The target is a DUF4219 domain-containing protein from Pentapetalae, possibly a single domain of it: MATGNTQTTIPKLFKDNYDHWCIQMRALLGAQDAMDMVEDGYEESTSKQTEATMTDTRRKIIQSDRKKDCKAKSILYQGPDEATFEIIAPLKTSKEVWETLHKTYRGVDKVEGIRL

The starting binder is a nanobody, numbered sequentially rather than by an antibody scheme: EVQLVESGGGLVQTGDSLRLSCAASGSSASKYSMAWFRQAPGKQRELVARVKPSGRTSYADFAKVRFTISRDTAKQTVYLQMSSLRPEDTAVYYCAVLGPLDIYWGQGTQVTVSS

The target site includes an acidic stretch (D33, D36, E39, D40, E43), a loop carrying S45 and T46, and a helical face with T57, R58, I61 and D65. Initially, the binder's CDR1 and CDR2 face the acidic stretch, while CDR3 reaches from target T50 to I61. All structures and binding outcomes here are computed, not measured. Each candidate is built from and compared with the reference, the best design so far.

## Candidate 1

With R56S and D102L, the modelled interface deteriorates sharply. Binder R56 in CDR2 forms salt bridges with target E39 and D40, and D102 in CDR3 hydrogen-bonds to target T55. Serine lacks arginine's reach and leucine lacks polar groups, but no reliable pose emerges to show which matters.

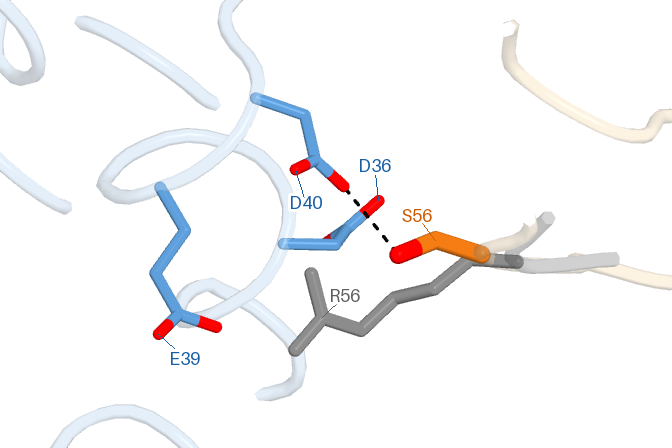
R56S beside target D36, E39 and D40, with the old side chain gray, the new one orange and target residues blue. The close-ups each come from a single predicted structure, whose polar contacts are dashed; the text counts only contacts that most of the models share.

## Candidate 2

The CDR3 pair L98P and L101H is computed to be strongly unfavorable. The leucines rest against target I61 and T50, respectively. The variant cannot be placed with confidence; proline may distort the loop's base.

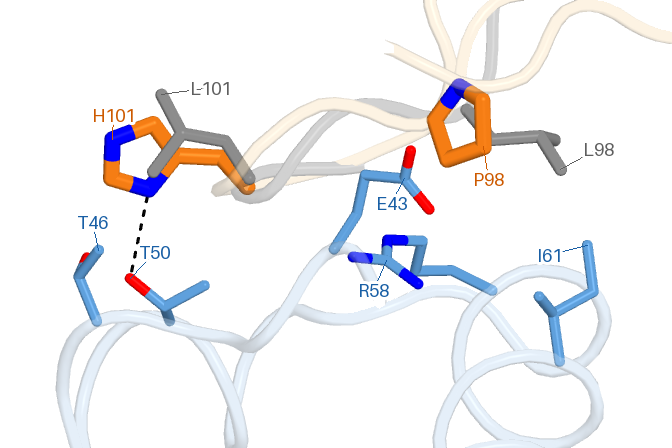
L98P and L101H with target E43, T46, T50, R58 and I61.

## Candidate 3

Y32L and S54T make the modelled interface deteriorate. In CDR1, leucine only grazes target E43, where tyrosine packed. In CDR2, threonine keeps the hydrogen bond to target D40 and adds packing. Binder D102 also loses contact with target M54 and the T55 backbone, so the cost may lie partly in CDR3.

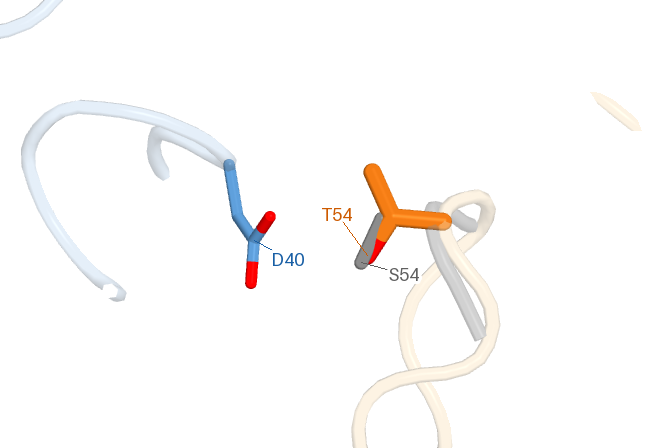
S54T next to target D40.

## Candidate 4

Together, S33K and L98D prove highly unfavorable in the calculation, leaving no trustworthy pose. Binder S33 hydrogen-bonds to target E43, and L98 covers target I61. Lysine might suit the glutamate, but aspartate is a poor partner for a hydrophobic isoleucine.

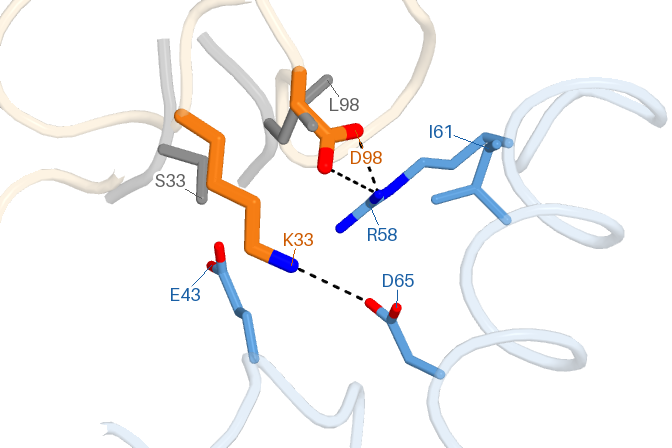
S33K and L98D with target E43, R58, I61 and D65.

## Candidate 5

The modelled interface deteriorates greatly with S54I and P100W. Isoleucine cannot make serine's side-chain hydrogen bond to target D40. Binder P100 lies loosely along target E44 to T46, where tryptophan may not fit, though the pose is too uncertain to tell.

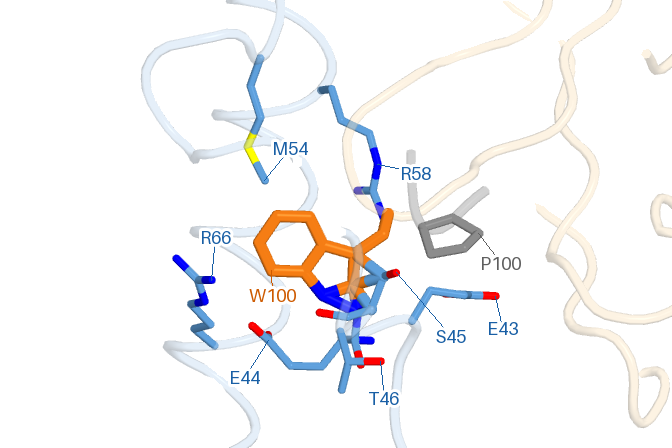
P100W among target E43 to T46, M54, R58 and R66.

## Candidate 6

S58Y with I103V is computed to be very unfavorable, and the binder finds no dependable placement. Binder S58 in CDR2 has no stable contact, while I103 packs against target T57 and R58. Added bulk or trimmed packing could be responsible; the contacts do not settle it.

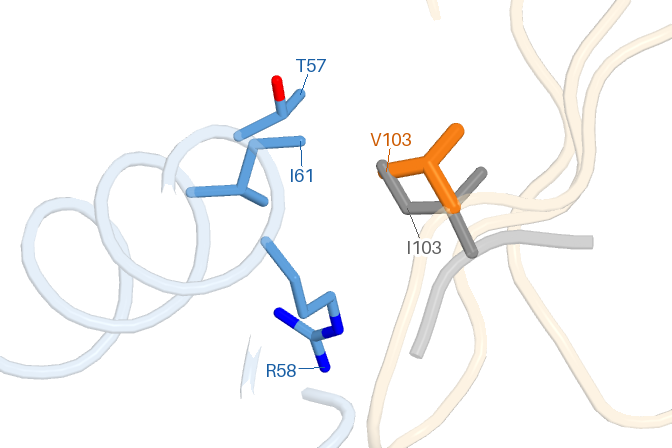
I103V facing target T57, R58 and I61.

## Candidate 7

With G99I, L101D and D102Y, all in CDR3, the modelled interface improves. Where binder L101 merely packed against target T50, aspartate hydrogen-bonds to T50 and to both backbone and side chain of T46. A carboxylate suits this cluster of donors and plausibly contributes, though no replacement is isolated. Binder I99 keeps the backbone hydrogen bond to target R58, and Y102 trades contacts with target M54 and T55 for another such bond. All three are carried forward.

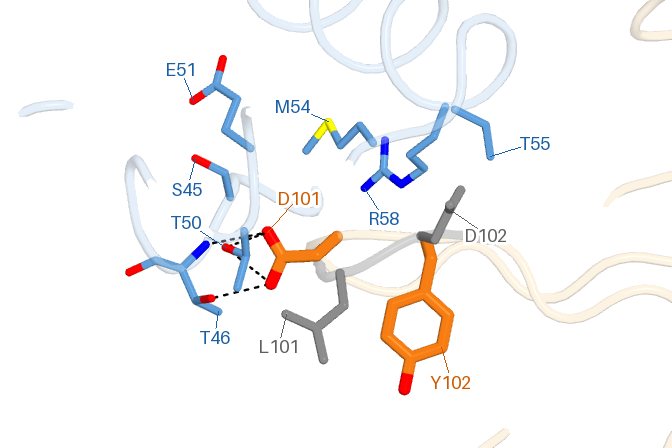
L101D and D102Y with target S45, T46, T50, E51, M54, T55 and R58.

## Candidate 8

K52L and D101V cause a steep deterioration of the modelled interface, with no credible pose. Binder K52 in CDR2 contacts target D40 and the G41 backbone. Valine at binder 101 cannot reproduce the carboxylate's bonds to target T46 and T50, a likely cost.

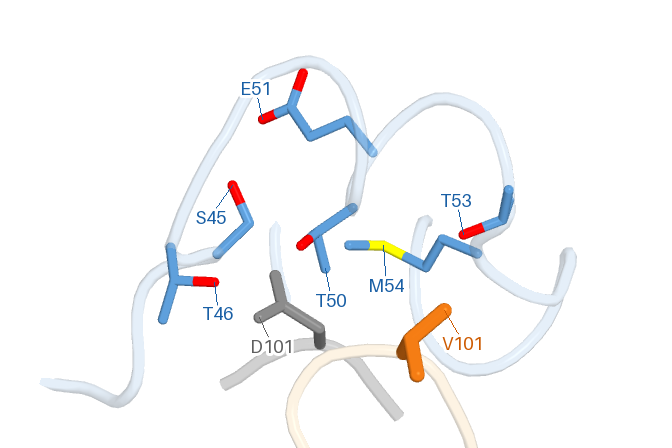
D101V near target S45, T46, T50, E51, T53 and M54.

## Candidate 9

S33G combined with L98I is computed to be favorable. Glycine gives up the hydrogen bonds to target E43, and binder R50 loses its salt bridge there, but binder Y32 and P100 now pack against that glutamate. Binder I98 reaches target R58 as well as I61, and framework L47 joins it on I61. Broader packing apparently outweighs the polar losses, and both replacements enter the reference.

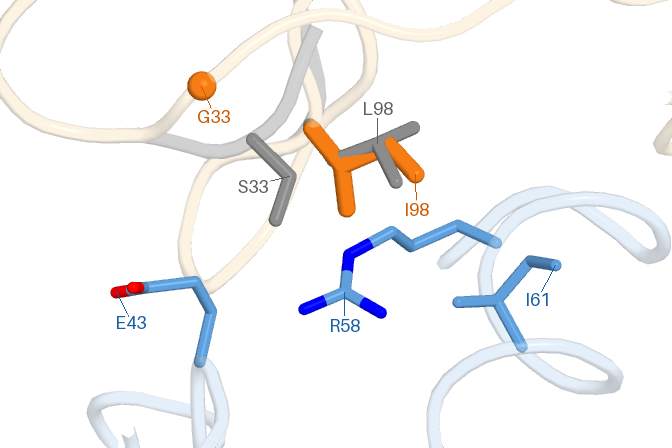
S33G and L98I with target E43, R58 and I61.

## Candidate 10

Under Y32D, S54A and Y102F, the modelled interface deteriorates markedly. Binder D32 loses target E43, perhaps through charge repulsion, and alanine forfeits the hydrogen bond to target D40. Binder 102 only brushes target R58 before and after. Binder L47 and I98 also come away from target I61, suggesting a wider loosening.

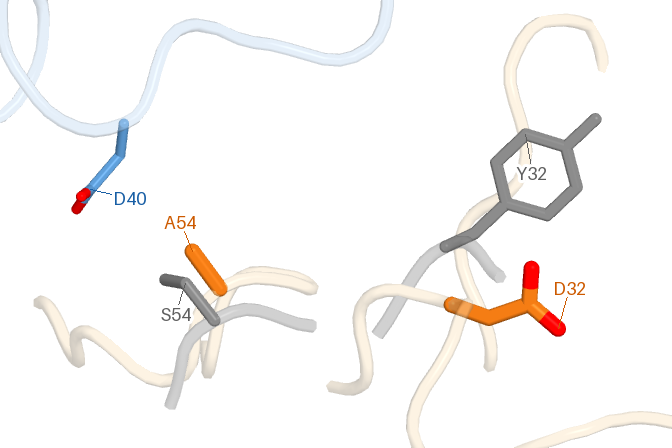
Y32D and S54A with target D40, the old binder laid onto the new pose.

## Candidate 11

The modelled interface improves with K52G and R56I in CDR2. Glycine drops lysine's contacts with target D40 and G41, while isoleucine exchanges arginine's salt bridges for packing on target M35, D36 and E39. Binder P53 now meets target D40, S54 adds a backbone hydrogen bond to it, and framework K64 pairs with target D33. Shorter side chains may let the loop sit closer. Both are kept, and their result suggests that lost charge alone does not explain candidate 1.

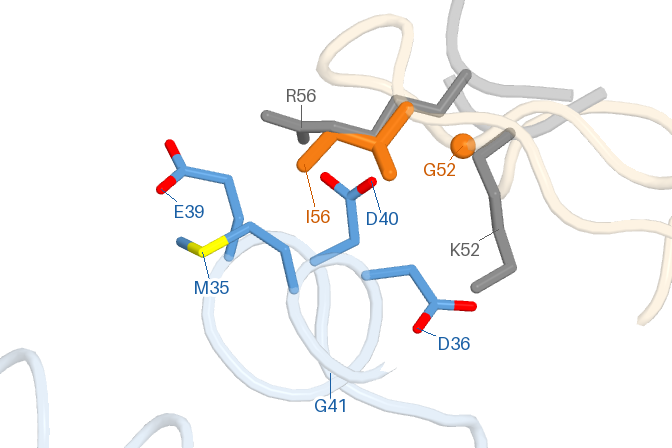
K52G and R56I against target M35, D36, E39, D40 and G41.

## Candidate 12

S54N plus D101P is computed to be deeply unfavorable, and the pose becomes unreliable. Binder S54 holds target D40, and D101 holds target T46 and T50. Asparagine may be too long for the first role, and proline has no polar side chain for the second.

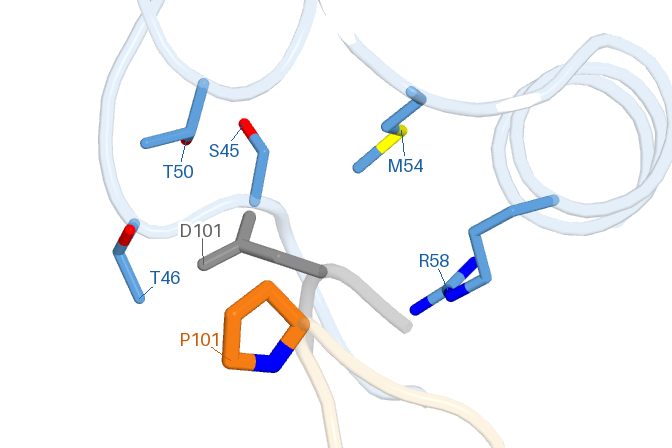
D101P near target S45, T46, T50, M54 and R58, the variant laid onto the earlier pose.

## Candidate 13

After Y102S and I103Y, the modelled interface deteriorates substantially. Binder 102 loses its backbone hydrogen bond to target R58, and tyrosine at 103 keeps R58 but loses T57. Binder I98 also leaves target R58 and I61 for E43, so CDR3 seems to slip off the helix.

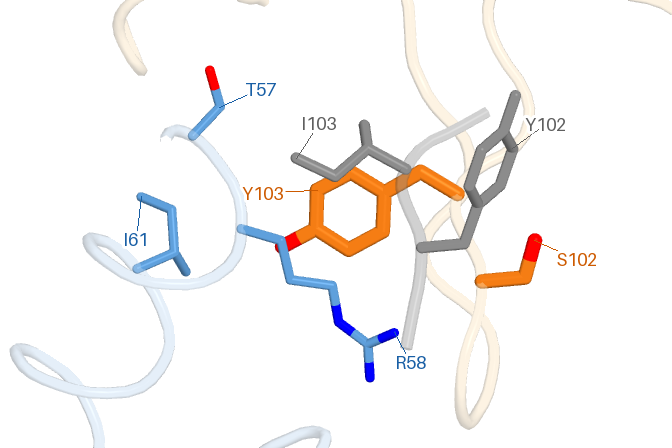
Y102S and I103Y with target T57, R58 and I61.

## Candidate 14

G52E, Y102W and I103R come out as severely unfavorable in the model, with no convincing pose. Binder G52 lies near target D40, while Y102 and I103 engage target R58. Glutamate and arginine would each approach a like charge, a plausible penalty; tryptophan's part is unclear.

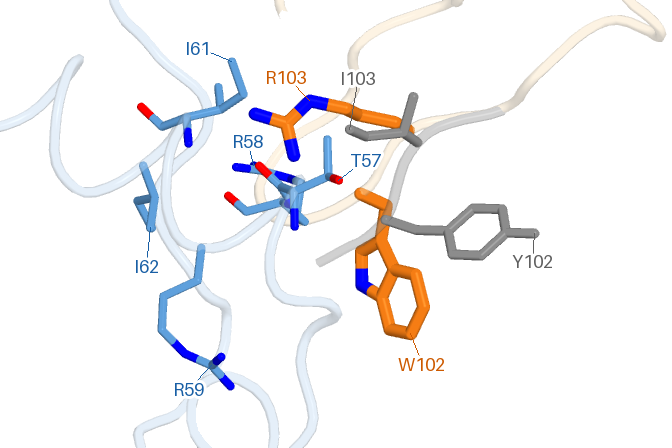
Y102W and I103R near target T57, R58, R59, I61 and I62, the variant laid onto the earlier pose.

## Candidate 15

A large deterioration of the modelled interface follows P53T and S58K in CDR2. Unlike the barely engaged serine, lysine bonds to the target D33 backbone and forms a salt bridge with D36, but it also approaches the positive target K68. Threonine loses proline's packing on target D40, and binder Y102 releases target R58. These costs appear to exceed the gains.

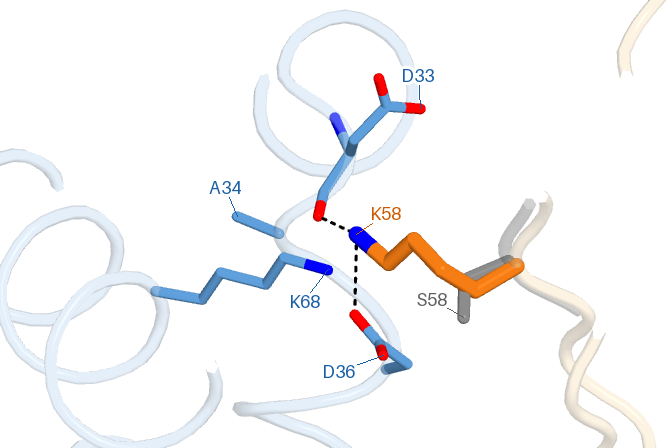
S58K among target D33, A34, D36 and K68.

## Candidate 16

The combination S54A, I99P and D101S is computed to be strongly unfavorable. Alanine removes the hydroxyl that meets target D40, proline constrains a backbone bonded to target R58, and serine may fall short of target T46 and T50. With the placement uncertain, any could be responsible.

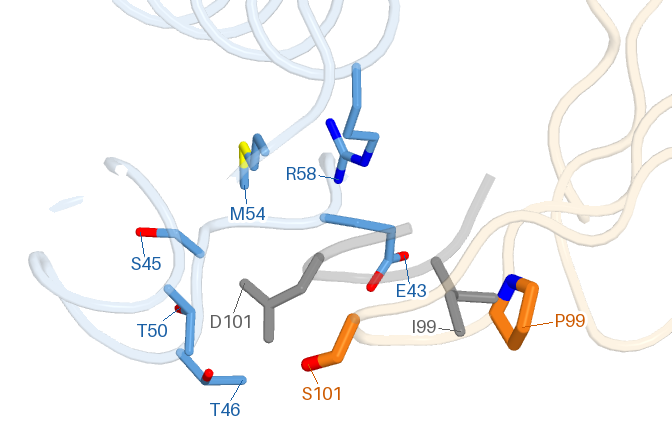
I99P and D101S with target E43, S45, T46, T50, M54 and R58, the variant laid onto the earlier pose.

## Candidate 17

With I98P, P100S and D101N, the modelled interface deteriorates heavily and no pose is secure. Binder I98 packs on target R58 and I61, and P100 on target E43. Moving the proline probably reshapes CDR3, while asparagine removes the charge facing target T46 and T50.

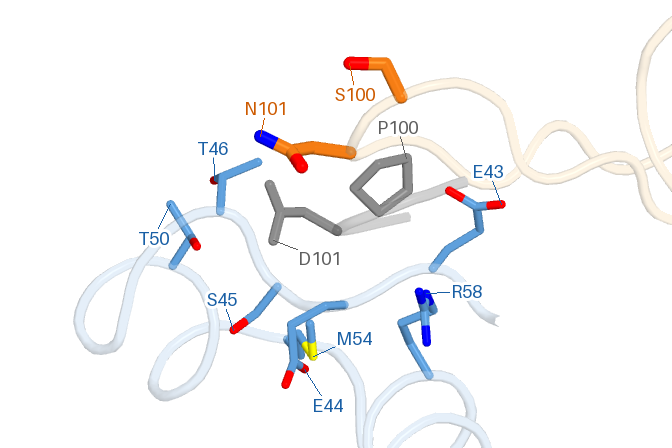
P100S and D101N near target E43 to T46, T50, M54 and R58, the variant laid onto the earlier pose.

## The resulting design

Candidate 11 is the best overall, carrying S33G, K52G, R56I, L98I, G99I, L101D and D102Y. Its modelled interface is confidently placed and greatly improved over the start: EVQLVESGGGLVQTGDSLRLSCAASGSSASKYGMAWFRQAPGKQRELVARVGPSGITSYADFAKVRFTISRDTAKQTVYLQMSSLRPEDTAVYYCAVIIPDYIYWGQGTQVTVSS

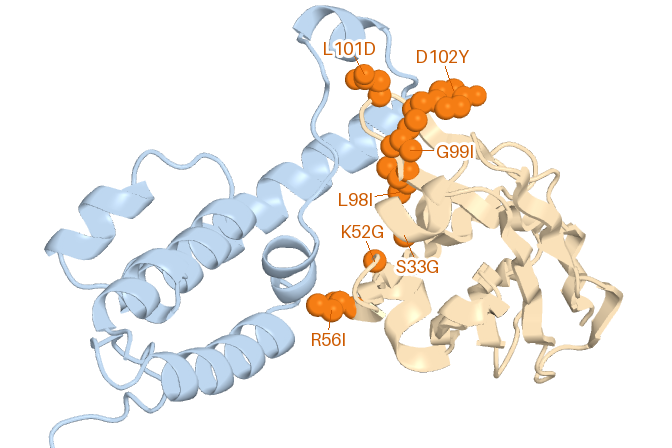
The final complex, with the target pale blue, the binder pale orange and the changed side chains as orange spheres.

## What this target wants

The predictions favor hydrophobic cover on the target's T57, R58 and I61, supplied by binder I98 and I103 with framework F37, L47 and W105. They favor aspartate at binder 101 for target T46 and T50, and a CDR3 backbone that bonds to target R58 at I99 and Y102.

Along the acidic stretch, close fit seems to count for more than added positive charge. The preferred binder has glycines at 33 and 52, P53 and a small hydroxyl at 54 against target D40, aliphatic I56 over target M35, and Y32 and P100 against target E43. Binder R50 and K64 provide salt bridges to target D65 and D33.

The predictions discourage new prolines in CDR3, charge at binder 98, replacing D101 or S54, and like charges near target D40, E43, R58 or K68. Because every candidate combines replacements, these preferences are inferences from groups of changes.